Scientist: The target is a DUF2934 domain-containing protein from Alphaproteobacteria.

Target sequence: MSKVIEDAKQALAHLKAGGYSLGAEWEHAHALCQDHEGEQIHDRIHALCHRIEGDIGNAAYWDRRGNQRSPEIPFEEEAALLEAQL

Starting minibinder: SEAELEAKQLAARIVLRVAVDRVIMLEGFAEDARDDGDDEAADELFEQVKENLERVKELKAEHGALEPDNEELSNFVSKRIAKAEEFIAEFAAN

The two are predicted to dock like this:
């Protein structure tokens, strides 16, 4: 399993463990995605991180980088869809 | 206390990393505006890039005072500052 895929799974697991709110788990997930900038799945998870933070402009930027429309669904559902892409 | 220090360190890491993302986003928007021929918007966004880059430098120093052993984050942010300064020089030449 590639490092990109392993870290994406870890990022999503961190967001879930943190209850989709700012905090230590969010920070771990965000840092993983910052470190993998340019990988589509990480850019999409990065966008989710900024939706959780409430920075809609930044979230939209990372949605564009990740080649997706901005989701308008609950965070847990968005995370599940992202996990399905792994 | 140790818990209070750890909380401050966490907050500083988050704020710093988010500030880096804001610079990246503004660079992208400035380029988009220039490519679209909207020079007034491009110039305004370019000024915001410069202002936000100075904020990243301030936050880097504040974080470094709280967590001096975090070389990985320090190096990451230094690389991003260098990229942003290169962007500024290239964008100003147009």
């Amino acid at each position: 399993m590639s490092k990109v895929i392993e870290d994406a799974k870890q990022a999503l697991a961190h967001l879930k463990a943190g209850g989709y709110s700012l905090g230590a788990e969010w920070e771990h997930a965000h840092a993983l995605c910052q470190d993998h900038e340019g990988e589509q799945i990480h850019d999409r998870i990065h966008a989710l991180c900024h939706r959780i933070e409430g920075d809609i402009g930044n979230a939209a930027y990372w949605d564009r980088r990740g080649n997706q429309r901005s989701p308008e669904i609950p965070f847990e559902e968005e995370a599940a869809l992202l996990e399905a892409q792994l | 206390s140790e818990a209070e220090l750890e909380a401050k360190q966490l907050a500083a890491r988050i704020v710093l990393r988010v500030a880096v993302d804001r610079v990246i986003m503004l660079e992208g928007f400035a380029e988009d505006a220039r490519d679209d021929g909207d020079d007034e918007a491009a110039d305004e966004l370019f000024e915001q890039v410069k202002e936000n880059l100075e904020r990243v430098k301030e936050l880097k120093a504040e974080h470094g005072a709280l967590e001096p052993d975090n070389e990985e984050l320090s190096n990451f942010v230094s690389k991003r500052i260098a990229k942003a300064e290169e962007f500024i020089a290239e964008f100003a030449a147009n």

Colleague: Every structure and outcome here comes from a computer prediction, with nothing measured in a lab.

Scientist: The binder's Glu72, in helix 3, sits near the target's Asp35. What's the predicted binding verdict on p.Glu72Lys?

Colleague: Favorable: stronger predicted binding. Lys72 forms a salt bridge with Asp35, probably turning repulsion into attraction. This becomes the best design so far.

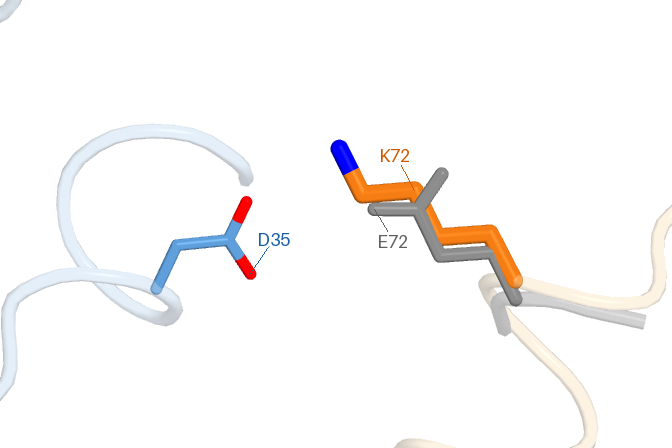
The p.Glu72Lys substitution beside Asp35, with the old side chain gray, the new one orange and target residues blue. The close-ups each come from a single predicted structure, whose polar contacts are dashed; the description keeps to bonds found in a majority of the models.

Scientist: In binder helix 1, Arg17 rests on the target's Ala31 and Gln34, hydrogen-bonding to the latter, while Met25 lies against its Asn58 and Tyr61. Does p.Arg17Leu + p.Met25Leu make the modelled binder stickier?

Colleague: No, far less sticky, with no reliable pose predicted. Leucine cannot make arginine's side-chain hydrogen bonds and branches where methionine doesn't, so either substitution could be responsible.

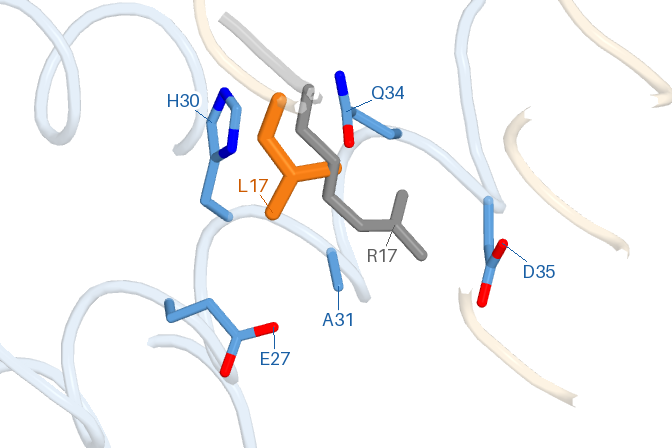
The p.Arg17Leu substitution with the target's Glu27, Ala31 and Gln34.

Scientist: The binder's Ile14 nestles against the target's Trp26 and Glu27. I'm curious whether p.Ile14Phe leaves the target bound more firmly in the model.

Colleague: No, less firmly. Phe14 touches Trp26 and Leu22, but both it and the binder's Arg13 lose their packing on Glu27. The binder's Met25 picks up the target's Gly57, yet the ring seems too bulky here.

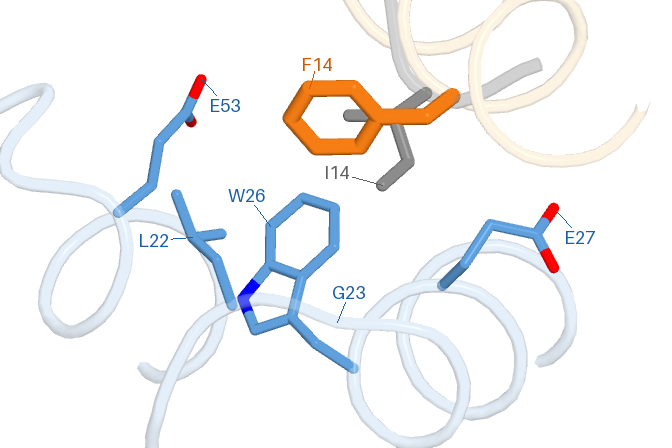
The p.Ile14Phe substitution with the target's Leu22, Trp26 and Glu27.

Scientist: The binder's Asp21 hydrogen-bonds to the target's His30, Gln34, His46 and His50. What's the verdict on p.Asp21Ser?

Colleague: Unfavorable: weaker predicted binding. Ser21 bonds to His46, His50 and Trp62 but loses His30 and Gln34. A small, neutral hydroxyl probably cannot replace a carboxylate in this polar cluster.

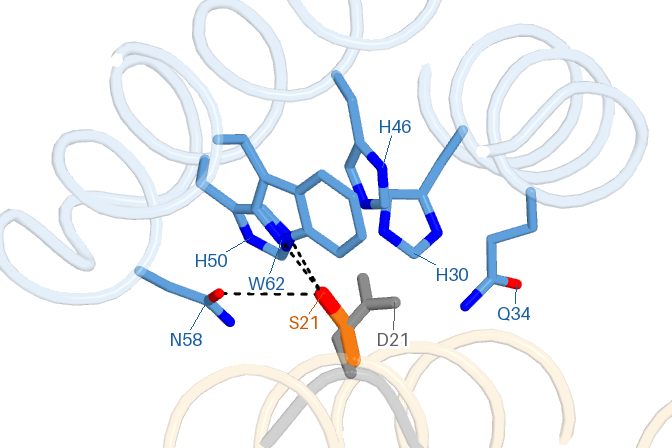
The p.Asp21Ser substitution with the target's His30, Gln34, His46, His50 and Trp62.

Scientist: The binder's Gly28 only grazes the target's Tyr61 and Arg64. Does p.Asp21Ser + p.Gly28Glu make the binder stickier?

Colleague: No, it is predicted to be far less sticky, and the model finds no convincing pose. This is worse than serine alone, suggesting that glutamate adds to the damage.

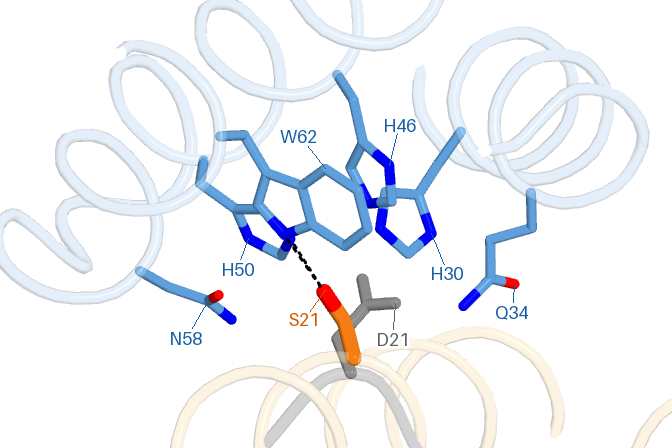
The p.Asp21Ser substitution from this pair, with the target's His30, Gln34, His46 and His50.

Scientist: The binder's Lys72 and Arg80 form salt bridges with the target's Asp35 and Glu37, respectively. Does p.Lys72Glu + p.Arg80Lys hold the target more firmly than the best design so far?

Colleague: No, about as firmly, by prediction. Glu72 again faces a like charge, while Lys80 keeps the bridge to Glu37. Lys80 may offset the expected cost at position 72, though the contacts don't show how. Neither substitution is kept.

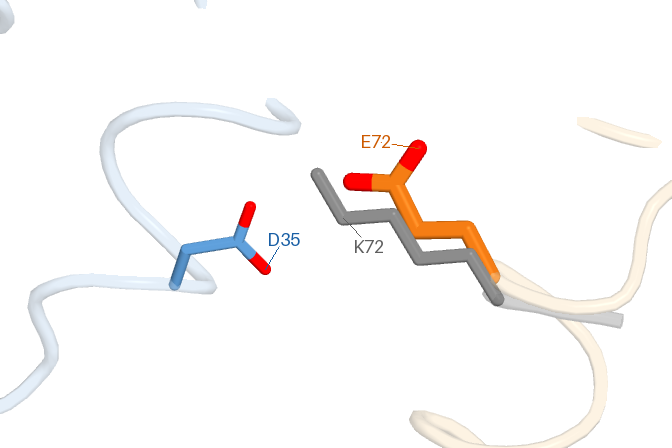
The p.Lys72Glu substitution beside the target's Asp35.

Scientist: Back to the binder's Gly28, at the fringe of the target's Tyr61 and Arg64. What's the verdict on p.Gly28Glu alone?

Colleague: Unfavorable: weaker computed binding. Glu28 packs against Tyr61 and hydrogen-bonds to it, but makes no salt bridge with Arg64. Added contacts don't explain a loss; perhaps the longer side chain crowds the helix's approach.

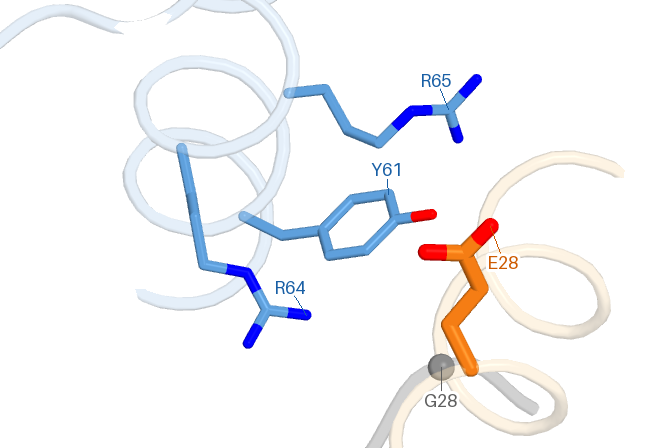
The p.Gly28Glu substitution with the target's Tyr61, Arg64 and Arg65.

Scientist: The binder's Val20 just brushes the target's Gln34. Does p.Val20Gln make it stickier?

Colleague: No, less sticky in the prediction. Gln20 hardly reaches Gln34 either, and the binder's Arg17 gains a salt bridge with the target's Glu27. These contacts leave the decline unexplained.

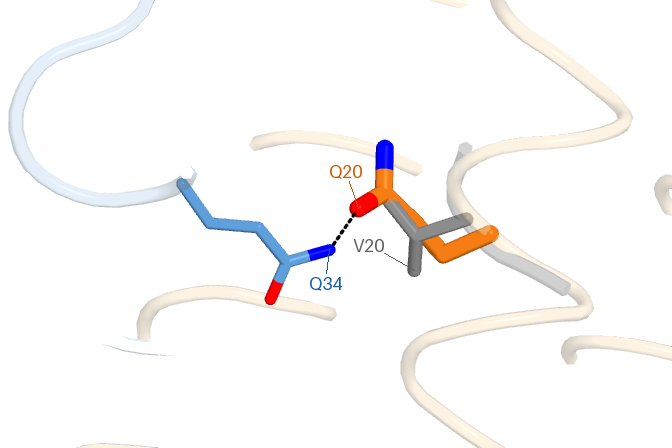
The p.Val20Gln substitution near the target's Gln34.

Scientist: The binder's Met25 lies on the target's Asn58 and Tyr61, and its Arg80 pairs with Glu37. I wonder whether p.Met25Lys + p.Arg80Asp gives a firmer modelled hold.

Colleague: No, a far looser one, without a dependable pose. Lysine brings charge to a packing site, and aspartate would face the negative Glu37. Both are plausible liabilities, but this mutant cannot separate them.

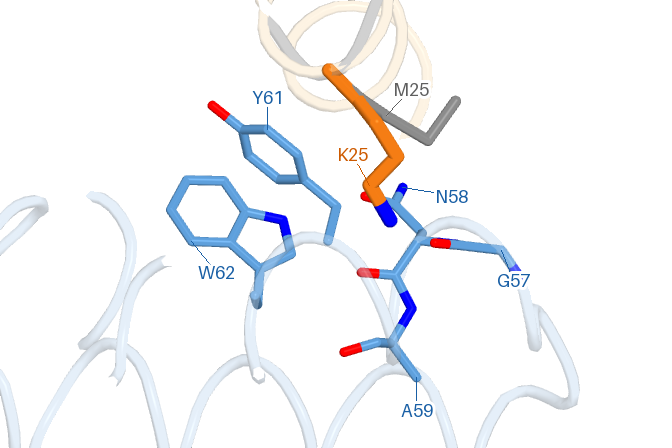
The p.Met25Lys substitution, overlaid on the earlier design's pose, with the target's Gly57, Asn58 and Tyr61.

Scientist: What's the verdict on p.Met25Phe, at that same contact with the target's Asn58 and Tyr61?

Colleague: Strongly unfavorable: much weaker predicted binding. Phe25 touches the same residues, so the contacts alone don't account for it. Methionine's slender, flexible chain may fit where a rigid ring cannot.

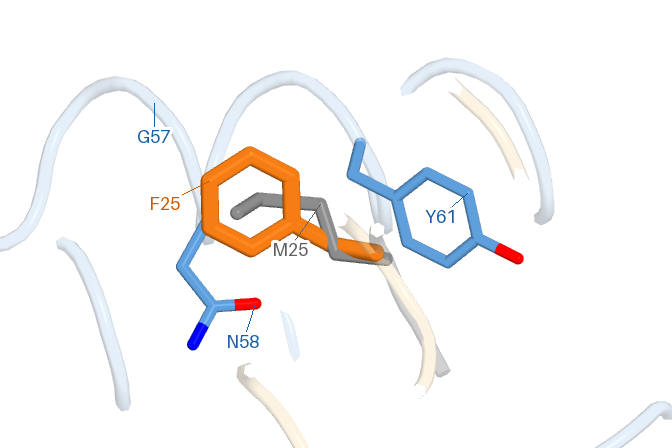
The p.Met25Phe substitution with the target's Gly57, Asn58 and Tyr61.

Scientist: In helix 3, the binder's Phe76 leans on the target's Gln34. Does p.Phe76Trp make the binder stickier?

Colleague: No, the model has it less sticky. Trp76 still rests on Gln34, and the bridge from the binder's Arg17 to the target's Glu27 reappears. The larger ring finds no new partner and may simply fit less well.

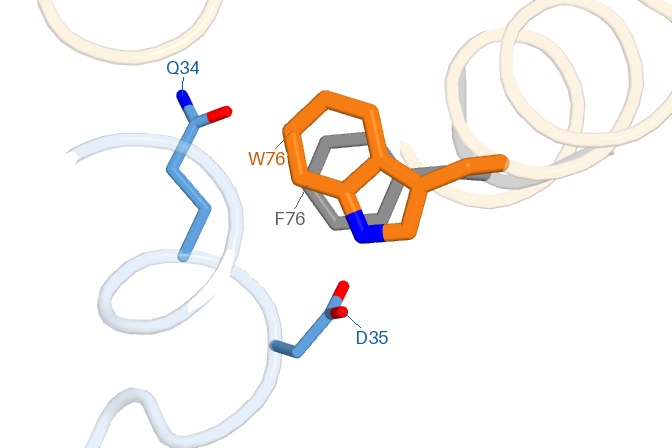
The p.Phe76Trp substitution with the target's Gln34 and Asp35.

Scientist: Consider the binder's Phe76 on Gln34 together with its Arg80, bridged to Glu37. Does p.Phe76Trp + p.Arg80His leave the target more firmly bound?

Colleague: No, less firmly, as predicted for tryptophan alone. Trp76 stays on Gln34, while His80, shorter and mostly neutral, scarcely reaches Glu37. Losing that salt bridge may hurt, but its share is unclear.

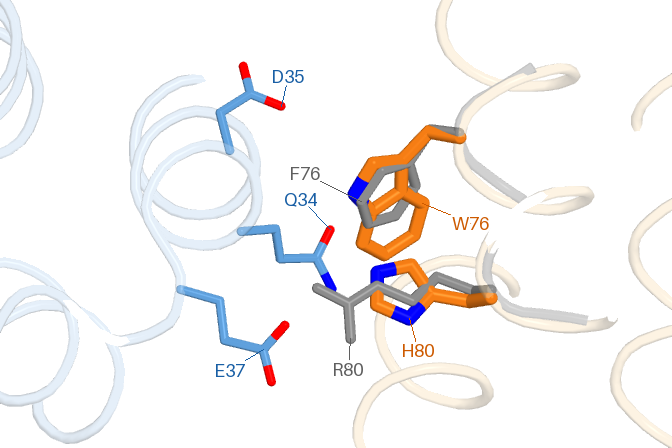
The p.Phe76Trp + p.Arg80His substitutions with the target's Gln34, Asp35 and Glu37.

Scientist: The binder's own Glu27, in helix 1, has no lasting contact with the target, while its Arg80 pairs with the target's Glu37. What's the verdict on p.Glu27Gly + p.Arg80Lys?

Colleague: Favorable: stronger predicted binding. Gly27 has no stable target contact either, and Lys80 retains the salt bridge. The binder's Arg17 now pairs with the target's Glu27, and Met25 reaches Gly57, but both contacts also occur in mutants that fare worse, so they hardly explain the gain. Neither substitution can be credited alone. Both join Lys72 in the new best design so far.

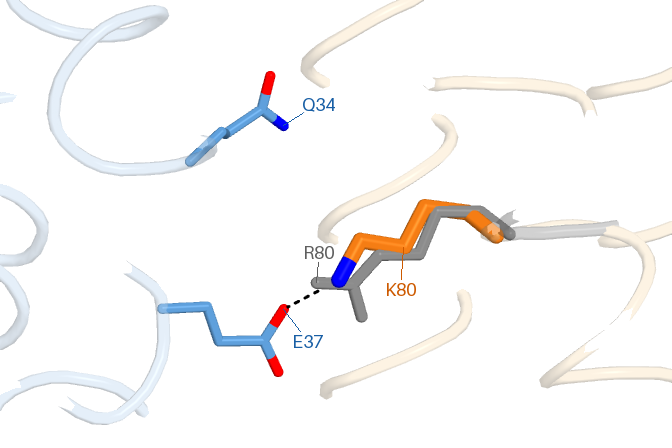
The p.Arg80Lys substitution with the target's Gln34 and Glu37.

Scientist: In this design, the binder's Asp21 still bonds to the target's His30, Gln34, His46 and His50, and packs against His50 and Trp62. Does p.Asp21Asn make it stickier?

Colleague: No, it is computed to be far less sticky. Asn21 keeps the bonds to His30, Gln34 and His46 but loses His50 and the packing. Asparagine is nearly the same size, which points to the charge, or to having both oxygens available as hydrogen-bond acceptors.

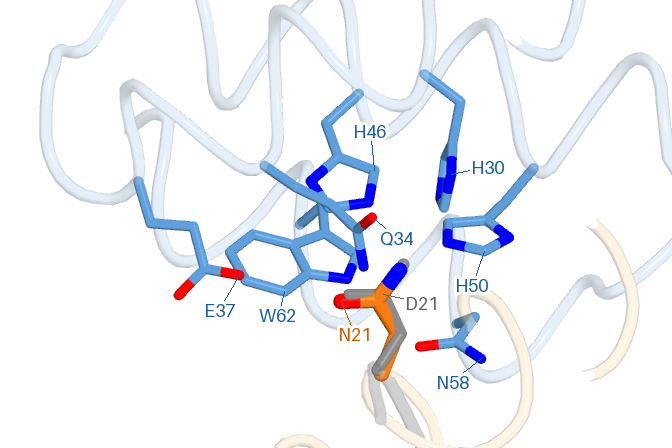
The p.Asp21Asn substitution with the target's His30, Gln34, His46 and His50.

Scientist: The binder's Leu10 covers the target's Gly23, Ala24 and Glu27. I'm curious whether p.Leu10Glu makes for a firmer predicted grip.

Colleague: No, a far weaker one. Glu10 touches Ala24 and hydrogen-bonds to its backbone, but gives up Gly23 and Glu27. The binder's Arg17 also loses its bridge to that glutamate. An acid probably suits neither this small nonpolar patch nor the negative charge beside it.

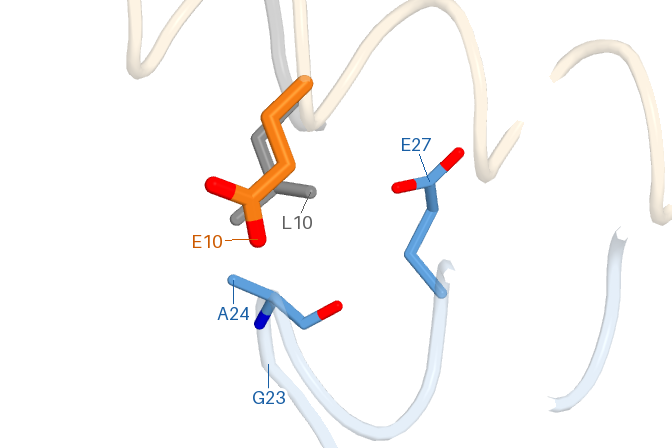
The p.Leu10Glu substitution with the target's Gly23, Ala24 and Glu27.

Scientist: And the verdict on p.Asp21Thr, where the binder's aspartate links the target's histidines and Gln34?

Colleague: Strongly unfavorable: much weaker predicted binding. Thr21 packs against His50 and Trp62 and bonds to Gln34, but all the histidine hydrogen bonds vanish. As with serine and asparagine, a neutral polar group seems a poor substitute for the carboxylate.

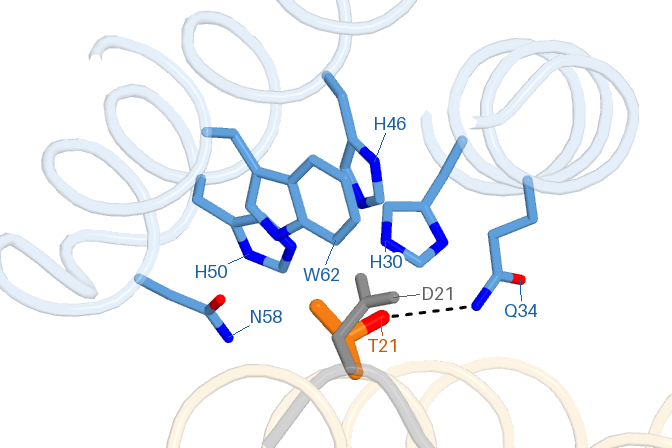
The p.Asp21Thr substitution with the target's His30, Gln34, His46, His50 and Trp62.

Scientist: Which design comes out best overall?

Colleague: The one carrying p.Glu27Gly + p.Glu72Lys + p.Arg80Lys. It is predicted to bind far better than the starting design, and the model is confident in its interface.

Final sequence: SEAELEAKQLAARIVLRVAVDRVIMLGGFAEDARDDGDDEAADELFEQVKENLERVKELKAEHGALEPDNEKLSNFVSKKIAKAEEFIAEFAAN

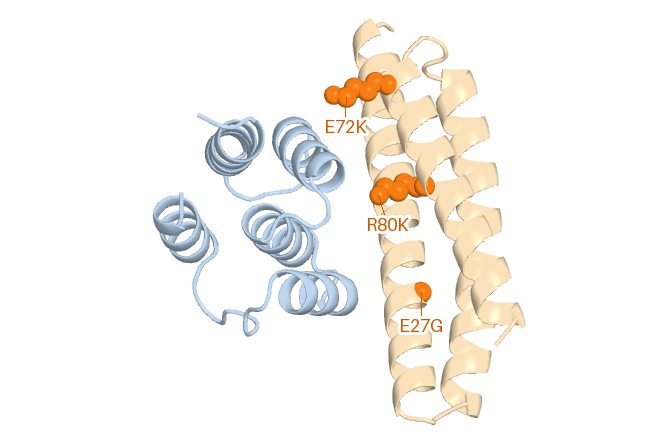
The final complex, with the target pale blue, the binder pale orange and the side chains that differ from the start as orange spheres.

Scientist: So what does this target want from a binder?

Colleague: The predictions favor a helix 1 anchored by Asp21, its carboxylate among the target's histidines and Gln34. Around it they favor fitted nonpolar side chains: Leu10 over the target's Gly23 and Ala24, Ile14 against Trp26, and flexible Met25 along Gly57, Asn58 and Tyr61. The binder's Arg13 and Arg17 pair with the target's Glu27, its Ile24 and Phe29 rest on Tyr61, and its Asp32 meets Arg64, though none of these is tested alone.

On helix 3, they favor Phe76 against the target's Gln34 and positive side chains at 72 and 80, facing Asp35 and Glu37. On the binder, they argue against neutral replacements for Asp21, added aromatic bulk at 14, 25 or 76, glutamate at 10 or 28, and glutamine at 20.